A binder at this site faces acidic loops, protruding arginines and only small nonpolar patches, and must repay the cost of stripping water from a largely polar surface. The target was a beta-lactamase hydrolase-like protein from Oceanospirillales, in its phosphatase-like domain, and the binder was a nanobody.

Target: MQIHKLSDQLSVSPQIALDDISKLSALGFKSVICNRPDKESDDQPAMQDIEQAVIAAGLIWQHQPVVSGNINDQDVEDFAQLLAKLPQPVFAFCRTGTRCSILWALSQANKMSVDDILNTTANAGYNLNDQQARLESLAK

Starting nanobody: QVQLVESGGGLVQAGGSLRLSCAASGFSSFDSDFYWYRQAPGKEREWVAAIDLYASKTEYADSVKGRFTISRDNAKNTVYLQMNSLKPEDTAVYYCYVYYYEKYWGQGTQVTVSA

A model of the two together, with the target as the first chain:
């Protein structure tokens, strides 16, 4: 299980396995966001099974499916609202963590410099340089 | 509408190489996750490789690690699968796949590896 911290409030991860979910509570997480559409690929764990295991571990579950080819402004706003209201720290996952990281990065454009955002995601293992122009547009 | 068109399949001797291409169209931008799958006759379709948006991460099935490389060329809207050190068990129809609100599969390209 790979956990990539972006802030005190949010860590992101690739697709989690059922066996990993019980560890999230012990690590101090309070909420789980899944940004991956169900049945996106044939080898994907059934989302109902992941959801049930998250709830059984005492964590709050939220499914916000985001299509990788169209991460739009509404997706970013919805993700920011979830981060603001869900019990923290939050654990978010998709297939590789990249969608979760992009959602976080774009949600921070009005709070952090673009350089700080890109350095933070790079230090967590996510190269989001292709988002630079979009981040700059949102920072204004 | 999303369209995926594979090419580059063929007949090759064991130990040889092939490069598959998947030309993709119908997206607002070329930033989707892409997958290669394969299906041998009488077998279930199996995942082979995946590449995330912006080519930041690649993943491979254990059976192909170190031999296959997935890549993308965003200027050409194309995803590639470089297959080296081919084995007879790699014989299959290879499919390009994307999820973009729905599942989209290419028509497939046959790869046949002779002993």
């Amino acid at each position: 299980m790979q956990i990539h911290k972006l802030s005190d409030q949010l860590s992101v991860s690739p697709q989690i396995a059922l066996d990993d979910i019980s560890k999230l509570s012990a690590l101090g997480f309070k909420s789980v966001i899944c940004n991956r559409p169900d049945k996106e690929s044939d080898d994907q764990p059934a989302m109902q099974d992941i959801e049930q295991a998250v709830i059984a571990a005492g964590l709050i579950w939220q499914h916000q499916p985001v299509v990788s080819g169209n991460i739009n402004d509404q997706d970013v706003e919805d993700f920011a609202q979830l981060l603001a209201k869900l019990p923290q720290p939050v654990f978010a996952f998709c297939r590789t963590g990249t969608r979760c990281s992009i959602l976080w990065a774009l949600s921070q454009a009005n709070k952090m410099s673009v350089d700080d955002i890109l350095n933070t995601t790079a230090n967590a293992g996510y190269n989001l340089n292709d988002q630079q122009a979009r981040l700059e547009s949102l920072a204004k | 509408q999303v369209q995926l068109v594979e090419s580059g399949g063929g007949l090759v001797q064991a130990g040889g190489s092939l490069r598959l291409s998947c030309a993709a169209s119908g997206f607002s931008s070329f930033d989707s996750d892409f997958y290669w799958y394969r299906q041998a006759p009488g077998k279930e379709r199996e995942w082979v490789a995946a590449i995330d948006l912006y080519a930041s991460k690649t993943e491979y099935a254990d059976s192909v690690k170190g031999r296959f490389t997935i890549s993308r060329d965003n200027a050409k809207n194309t995803v590639y699968l470089q297959m080296n050190s081919l084995k007879p068990e790699d014989t299959a129809v290879y499919y390009c796949y994307v999820y973009y609100y729905e599942k989209y599969w290419g028509q497939g390209t046959q790869v046949t590896v002779s002993a």

Residues are numbered sequentially along each chain, not by an antibody scheme. All structures and changes in binding were computed, and none was confirmed by measurement.

## Step 1: Across the three loops

The replacements were Ser32His + Leu53Phe + Tyr54Leu + Tyr97His. Ser32 had grazed the target's Ser68 and Gly69, Leu53 lay against its Thr98 and Ile102, and Tyr54 and Tyr97 hydrogen-bonded to its Gln131 and Glu40 backbone, respectively. Predicted binding suffered greatly. No reliable pose emerged, leaving the cause unassigned.

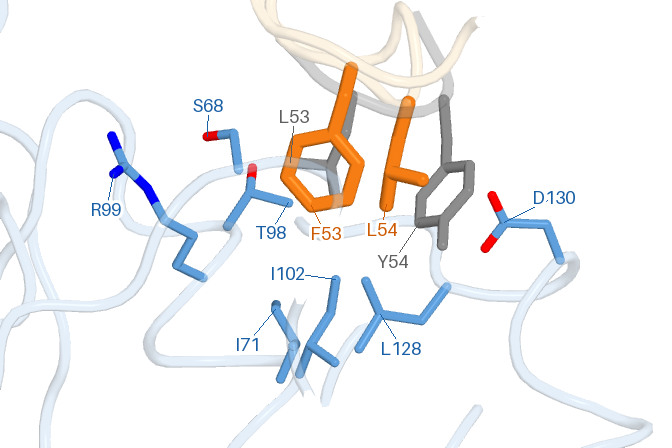
Tyr54Leu and Leu53Phe near the target's Thr98 and Ile102, with old side chains gray, new ones orange and target residues blue. These views use one predicted model apiece and draw its polar contacts as dashes; the text counts only contacts that most of the models share.

## Step 2: CDR2 and CDR3

Next came Tyr54Val + Lys57Ile + Tyr101Gly + Lys103Arg. Tyr54 had covered the target's Ile102, Asp130 and Gln131, Lys57 its Thr96 and Tyr126, and Tyr101 its Val67 and Asn70, while Lys103 skimmed its Lys39 and Asp42.

The prediction was a gain of affinity, and this became the working design. Val54 met the target's Thr98, Ile57 kept the Thr96 and Tyr126 contacts, Gly101 only brushed Val67, and Arg103 formed a salt bridge with Asp42. That bridge and the nonpolar isoleucine may have outweighed the lost hydrogen bonds, though neither was tested alone.

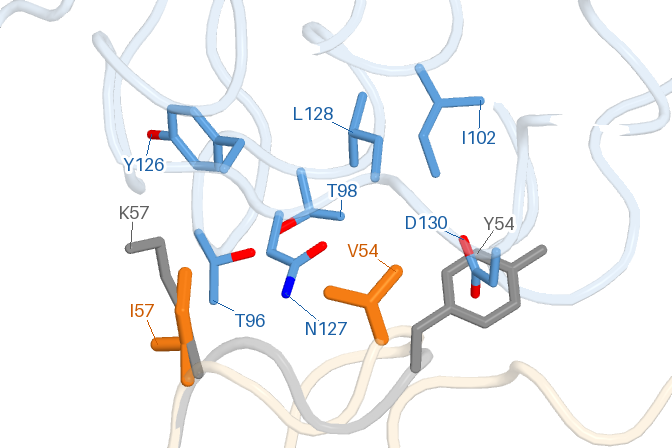
Tyr54Val and Lys57Ile beside the target's Thr96, Thr98 and Tyr126.

## Step 3: Position 99

Tyr99Arg replaced a ring resting on the target's Pro37 and Glu40. The modelled interaction was far weaker than the working design's, with no dependable pose. A charge complementary to the glutamate apparently could not substitute for a flat ring against proline.

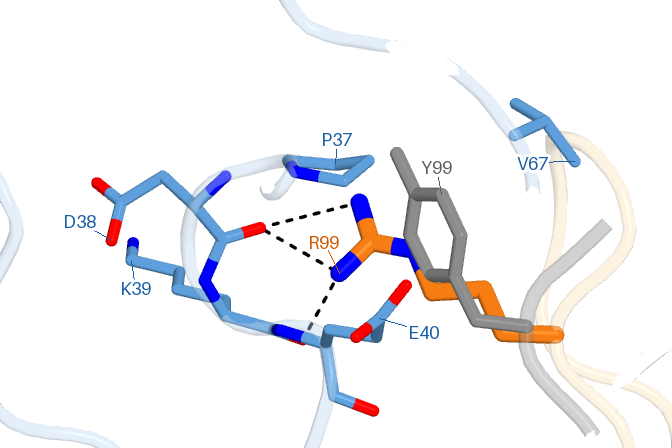
Tyr99Arg near the target's Pro37 and Glu40.

## Step 4: Positions 50, 99 and 103

In Ala50Ser + Tyr99Arg + Arg103His, Ala50 had scarcely reached the target's Arg95, Tyr99 covered its Pro37 and Glu40, and Arg103 paired with its Asp42. The predicted interface was much less stable and could not be placed with confidence. Tyr99Arg had done as much alone, so little was learned about the other replacements.

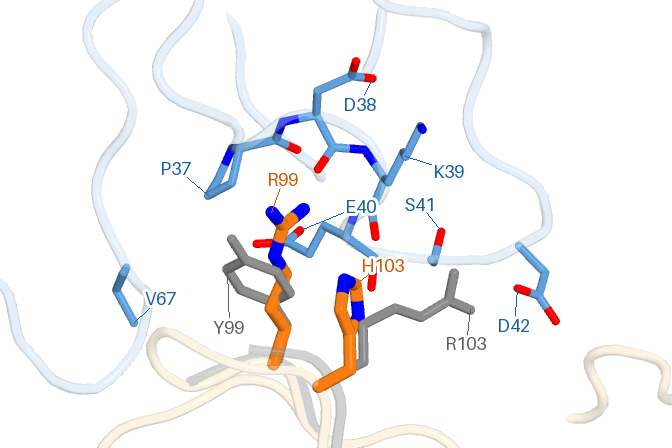
Tyr99Arg and Arg103His, overlaid on the earlier pose, near the target's Pro37, Glu40 and Asp42.

## Step 5: Positions 51, 59 and 100

Ile51Gln + Glu59Arg + Tyr100Phe altered a backbone hydrogen bond (Ile51) and a salt bridge (Glu59) to the target's Arg95, and a ring against its Asn70. Binding was expected to be far weaker. Phe100 met the target's Val67 and Asn70, but Gln51 hardly reached Arg95, and Arg59 put a positive charge beside it. That repulsion was the likeliest cause.

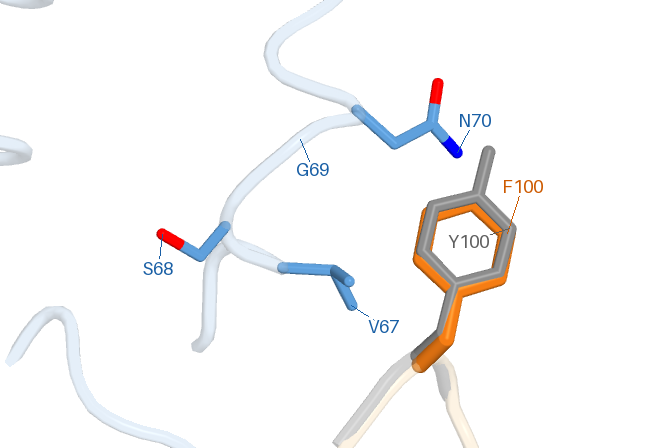
Tyr100Phe beside the target's Val67 and Asn70.

## Step 6: Positions 31, 97 and 101

Before Asp31Glu + Tyr97Trp + Gly101His, Asp31 and Gly101 lightly touched the target's Val67–Gly69 stretch, and Tyr97 hydrogen-bonded to its Glu40 backbone. Computed binding suffered heavily. Glu31 and His101 gained hydrogen bonds to the target's Gln131 and Asn70, while Trp97 lay against its Asp42. Losing the tyrosine hydroxyl's backbone bond may have cost more than these contacts returned.

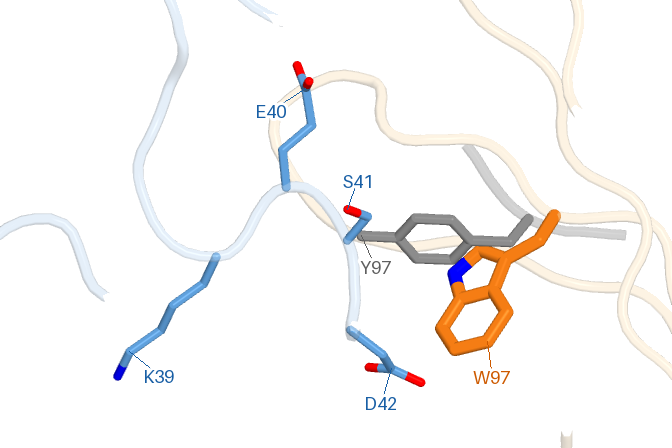
Tyr97Trp near the target's Glu40 and Asp42.

## Step 7: Position 28

Ser28Thr added a methyl group to a residue grazing the target's Gly69. Essentially no change in affinity was predicted, and the working design stood. Thr28 made no lasting contact, as suited a peripheral position.

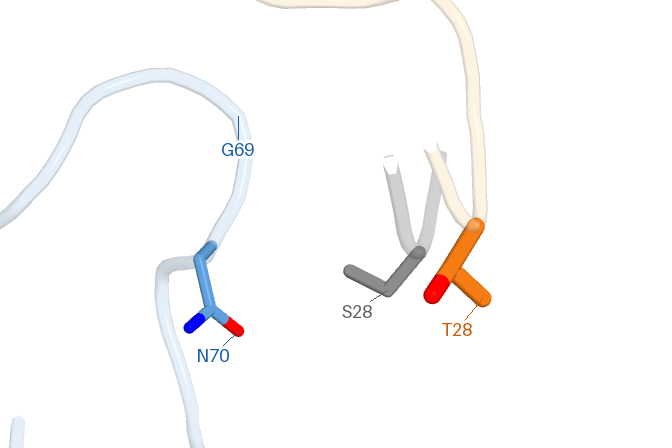
Ser28Thr near the target's Gly69 and Asn70.

## Step 8: Positions 29, 99 and 100

Ser29Gly + Tyr99Gln + Tyr100Trp changed a serine skimming the target's Gly69, the ring on its Pro37 and Glu40, and the ring on its Asn70. The computed interaction fell far below the working design's, and the pose was uncertain. Removing Tyr99 was again a plausible cause, though not isolated here.

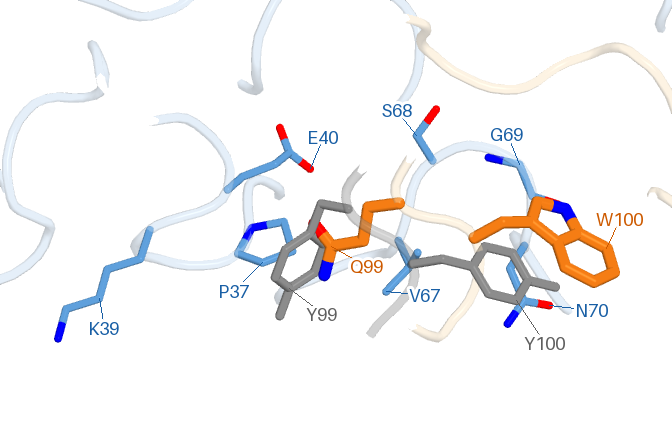
Tyr99Gln and Tyr100Trp near the target's Pro37, Glu40 and Asn70.

## Step 9: Position 99

Tyr99Thr put a short, branched side chain in place of the ring over the target's Pro37 and Glu40. The modelled interface was much less stable. Thr99 reached Glu40 but not Pro37, and the binder's Asp33 lost a hydrogen bond to the target's Ser68. The ring probably both covered the proline and helped seat the neighboring loops.

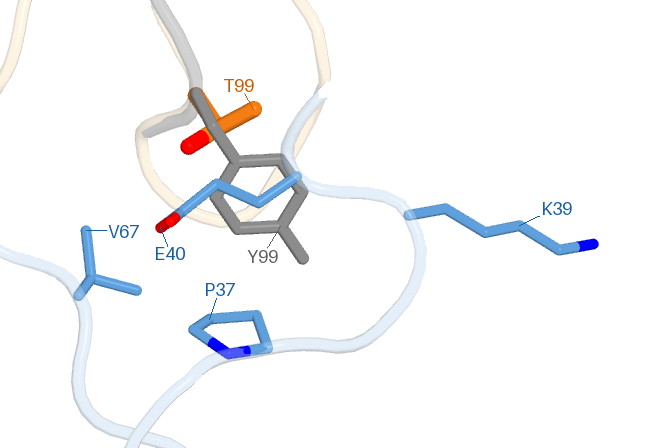
Tyr99Thr near the target's Pro37 and Glu40.

## Step 10: Position 53

Leu53Gly removed a side chain lying against the target's Thr98 and Ile102. Binding was expected to be stronger, and the variant became the working design.

Gly53 made no steady contact, but the binder's Ala55 settled against the target's Thr98, Arg103 hydrogen-bonded to its Lys39 backbone, and Asp33 no longer sat close to the like charge of its Glu40. Less bulk or greater backbone freedom may have let the binder sit better, despite some lost contacts.

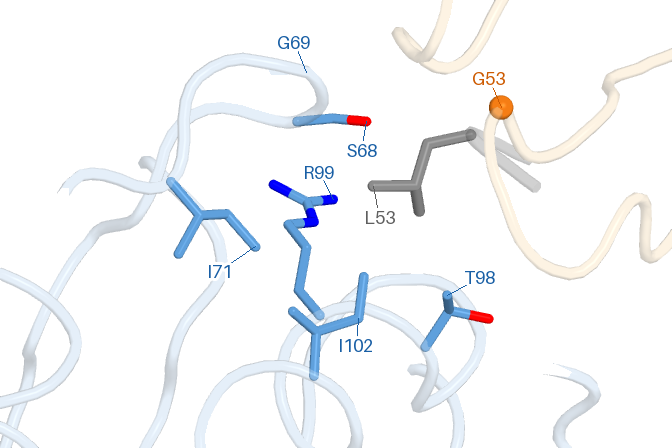
Leu53Gly near the target's Thr98 and Ile102.

## Step 11: Positions 32, 34 and 55

In Ser32Val + Phe34Val + Ala55Thr, Ser32 had hydrogen-bonded to the target's Ser68 backbone, Phe34 had no regular target contact, and Ala55 rested on its Thr98. Predicted binding improved, and all three were carried forward.

Val32 lay against the target's Ser68, Val34 stayed off the interface, and Thr55 hydrogen-bonded to Thr98 while touching Tyr126. Threonine's hydroxyl and methyl plausibly suited this mixed patch, although the gain belonged to the set.

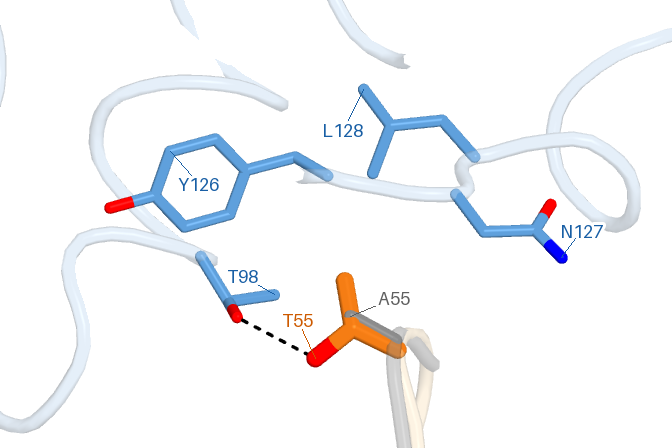
Ala55Thr beside the target's Thr98 and Tyr126.

## Step 12: Positions 31, 53 and 101

Asp31Tyr + Gly53Asn + Gly101Ser changed residues with little hold: Asp31 brushed the target's Ser68, Gly69 and Gln131, Gly101 brushed its Val67, and Gly53 had no steady partner. A loss of affinity was predicted. The new side chains made only glancing contacts, while the binder's Asp33 and Asp52 lost packing against the target's Arg95 and Thr98. Added bulk may have unseated the loops.

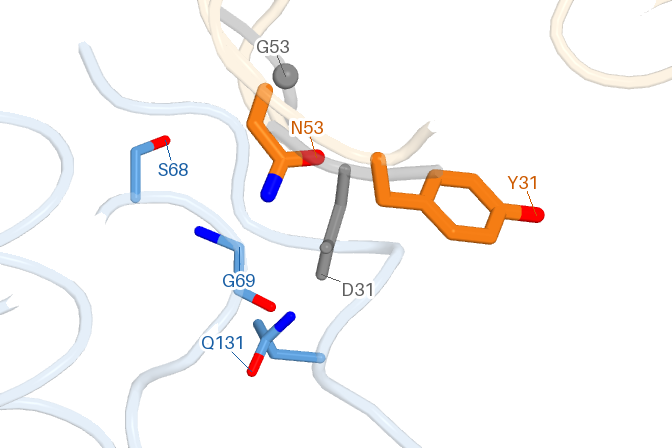
Asp31Tyr and Gly53Asn near the target's Ser68, Gly69 and Gln131.

## Step 13: Positions 33, 52 and 100

Asp33Pro + Asp52His + Tyr100Trp followed. Asp33 had bonded to the target's Ser68, Arg95 and Arg99, Asp52 to its Arg95, Thr96 and Thr98, and Tyr100 covered its Gly69 and Asn70. The predicted interaction was far weaker, with no trustworthy pose. Removing both carboxylates probably left the arginines poorly compensated, and proline also lacks a backbone NH to donate.

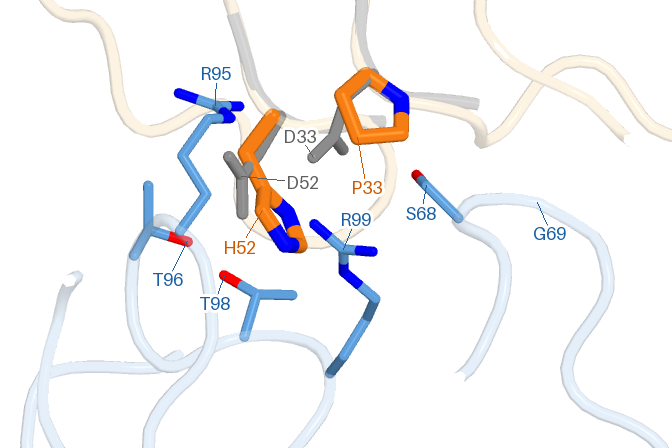
Asp52His and Asp33Pro, overlaid on the earlier pose, near the target's Ser68, Arg95 and Arg99.

## Step 14: Position 55

Thr55Arg replaced the residue fitted against the target's Thr98 and Tyr126. The computed interface was far less stable. Arg55 found no lasting partner, and the binder's Asp52 lost its bonds to the target's Arg95 and Thr96. A long cation seemed to disturb a spot that had accommodated alanine and threonine.

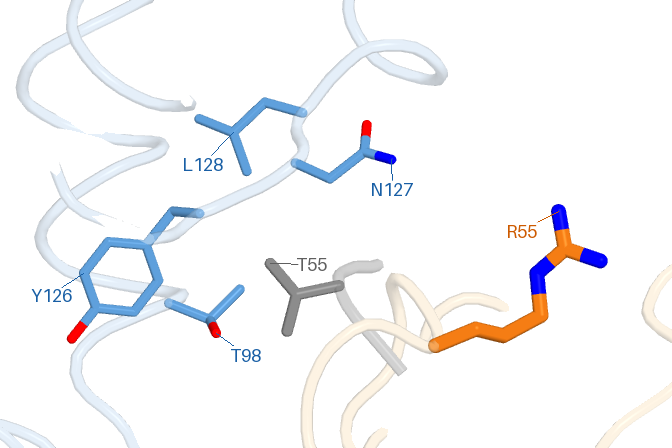
Thr55Arg near the target's Thr98 and Tyr126.

## Step 15: Position 35

Tyr35Asn shortened a residue that hydrogen-bonded to the target's Glu40 and Arg95 and touched its Ser41. Expected binding was on par with the working design's, which was retained. Asn35 kept none of those contacts, and the structure did not explain why this cost so little.

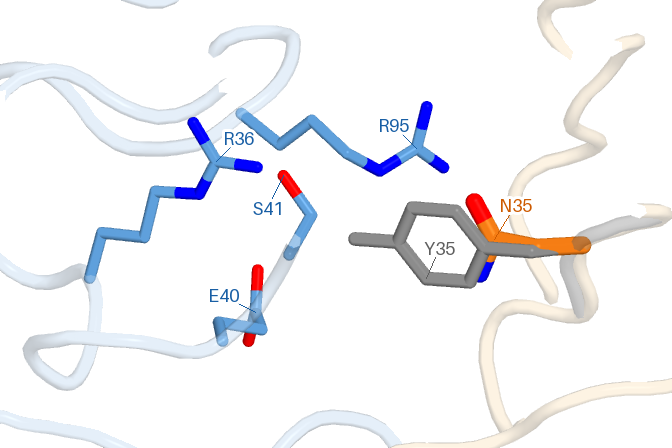
Tyr35Asn near the target's Glu40, Ser41 and Arg95.

## Step 16: Position 29

Ser29Asn changed a residue with no persistent target contact. Predicted binding was about the same, and the replacement was not kept. Asn29 likewise stayed clear of the target, which probably explained the indifference.

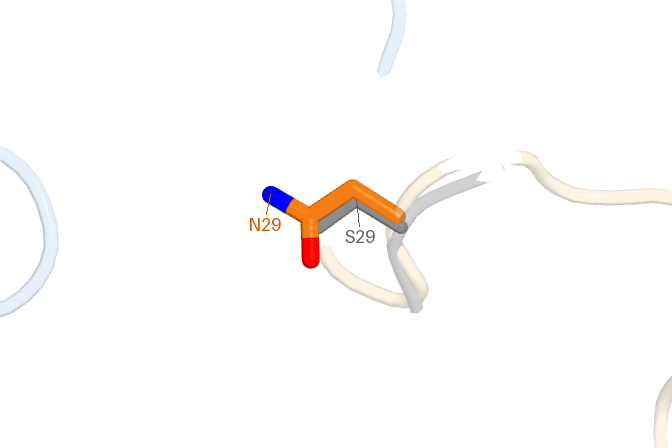
Ser29Asn, with no target residue close enough to be drawn.

## What the site favored

The best design was that of step 11, with a confidently modelled interface and far better predicted binding than the start. It carried Ser32Val + Phe34Val + Leu53Gly + Tyr54Val + Ala55Thr + Lys57Ile + Tyr101Gly + Lys103Arg.

Final nanobody: QVQLVESGGGLVQAGGSLRLSCAASGFSSFDVDVYWYRQAPGKEREWVAAIDGVTSITEYADSVKGRFTISRDNAKNTVYLQMNSLKPEDTAVYYCYVYYGERYWGQGTQVTVSA

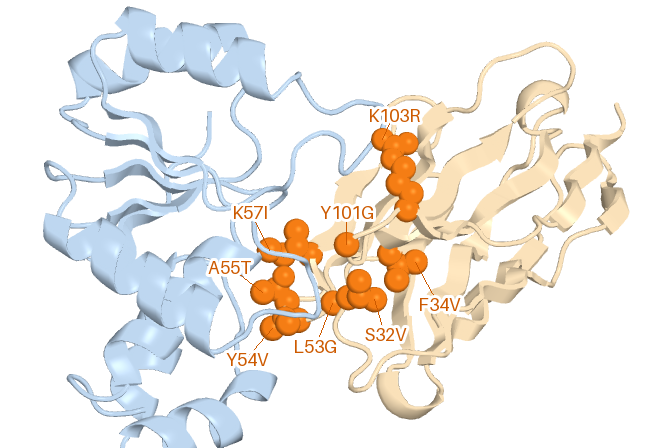
The final complex, with the target pale blue, the binder pale orange and side chains that differ from the start as orange spheres.

The predictions favored binder carboxylates at 33, 52 and 59 around the target's Arg95, with Asp33 also reaching its Arg99. At the target's acidic loop, they favored Tyr97 bonded to the Glu40 backbone and Arg103 paired with Asp42. In the binder's CDR2, they favored a compact Thr55 and a nonpolar Ile57 against the target's Thr96, Thr98 and Tyr126. Most of these preferences rested on combined replacements.

The clearest single-replacement evidence supported keeping the binder's Tyr99 over the target's Pro37, and choosing glycine over leucine at 53. Binder positions 28, 29 and, despite its contacts, 35 tolerated the changes tried. The predictions argued against losing the ring at 99, placing arginine at 55, or removing or reversing the negative charges facing the target's Arg95.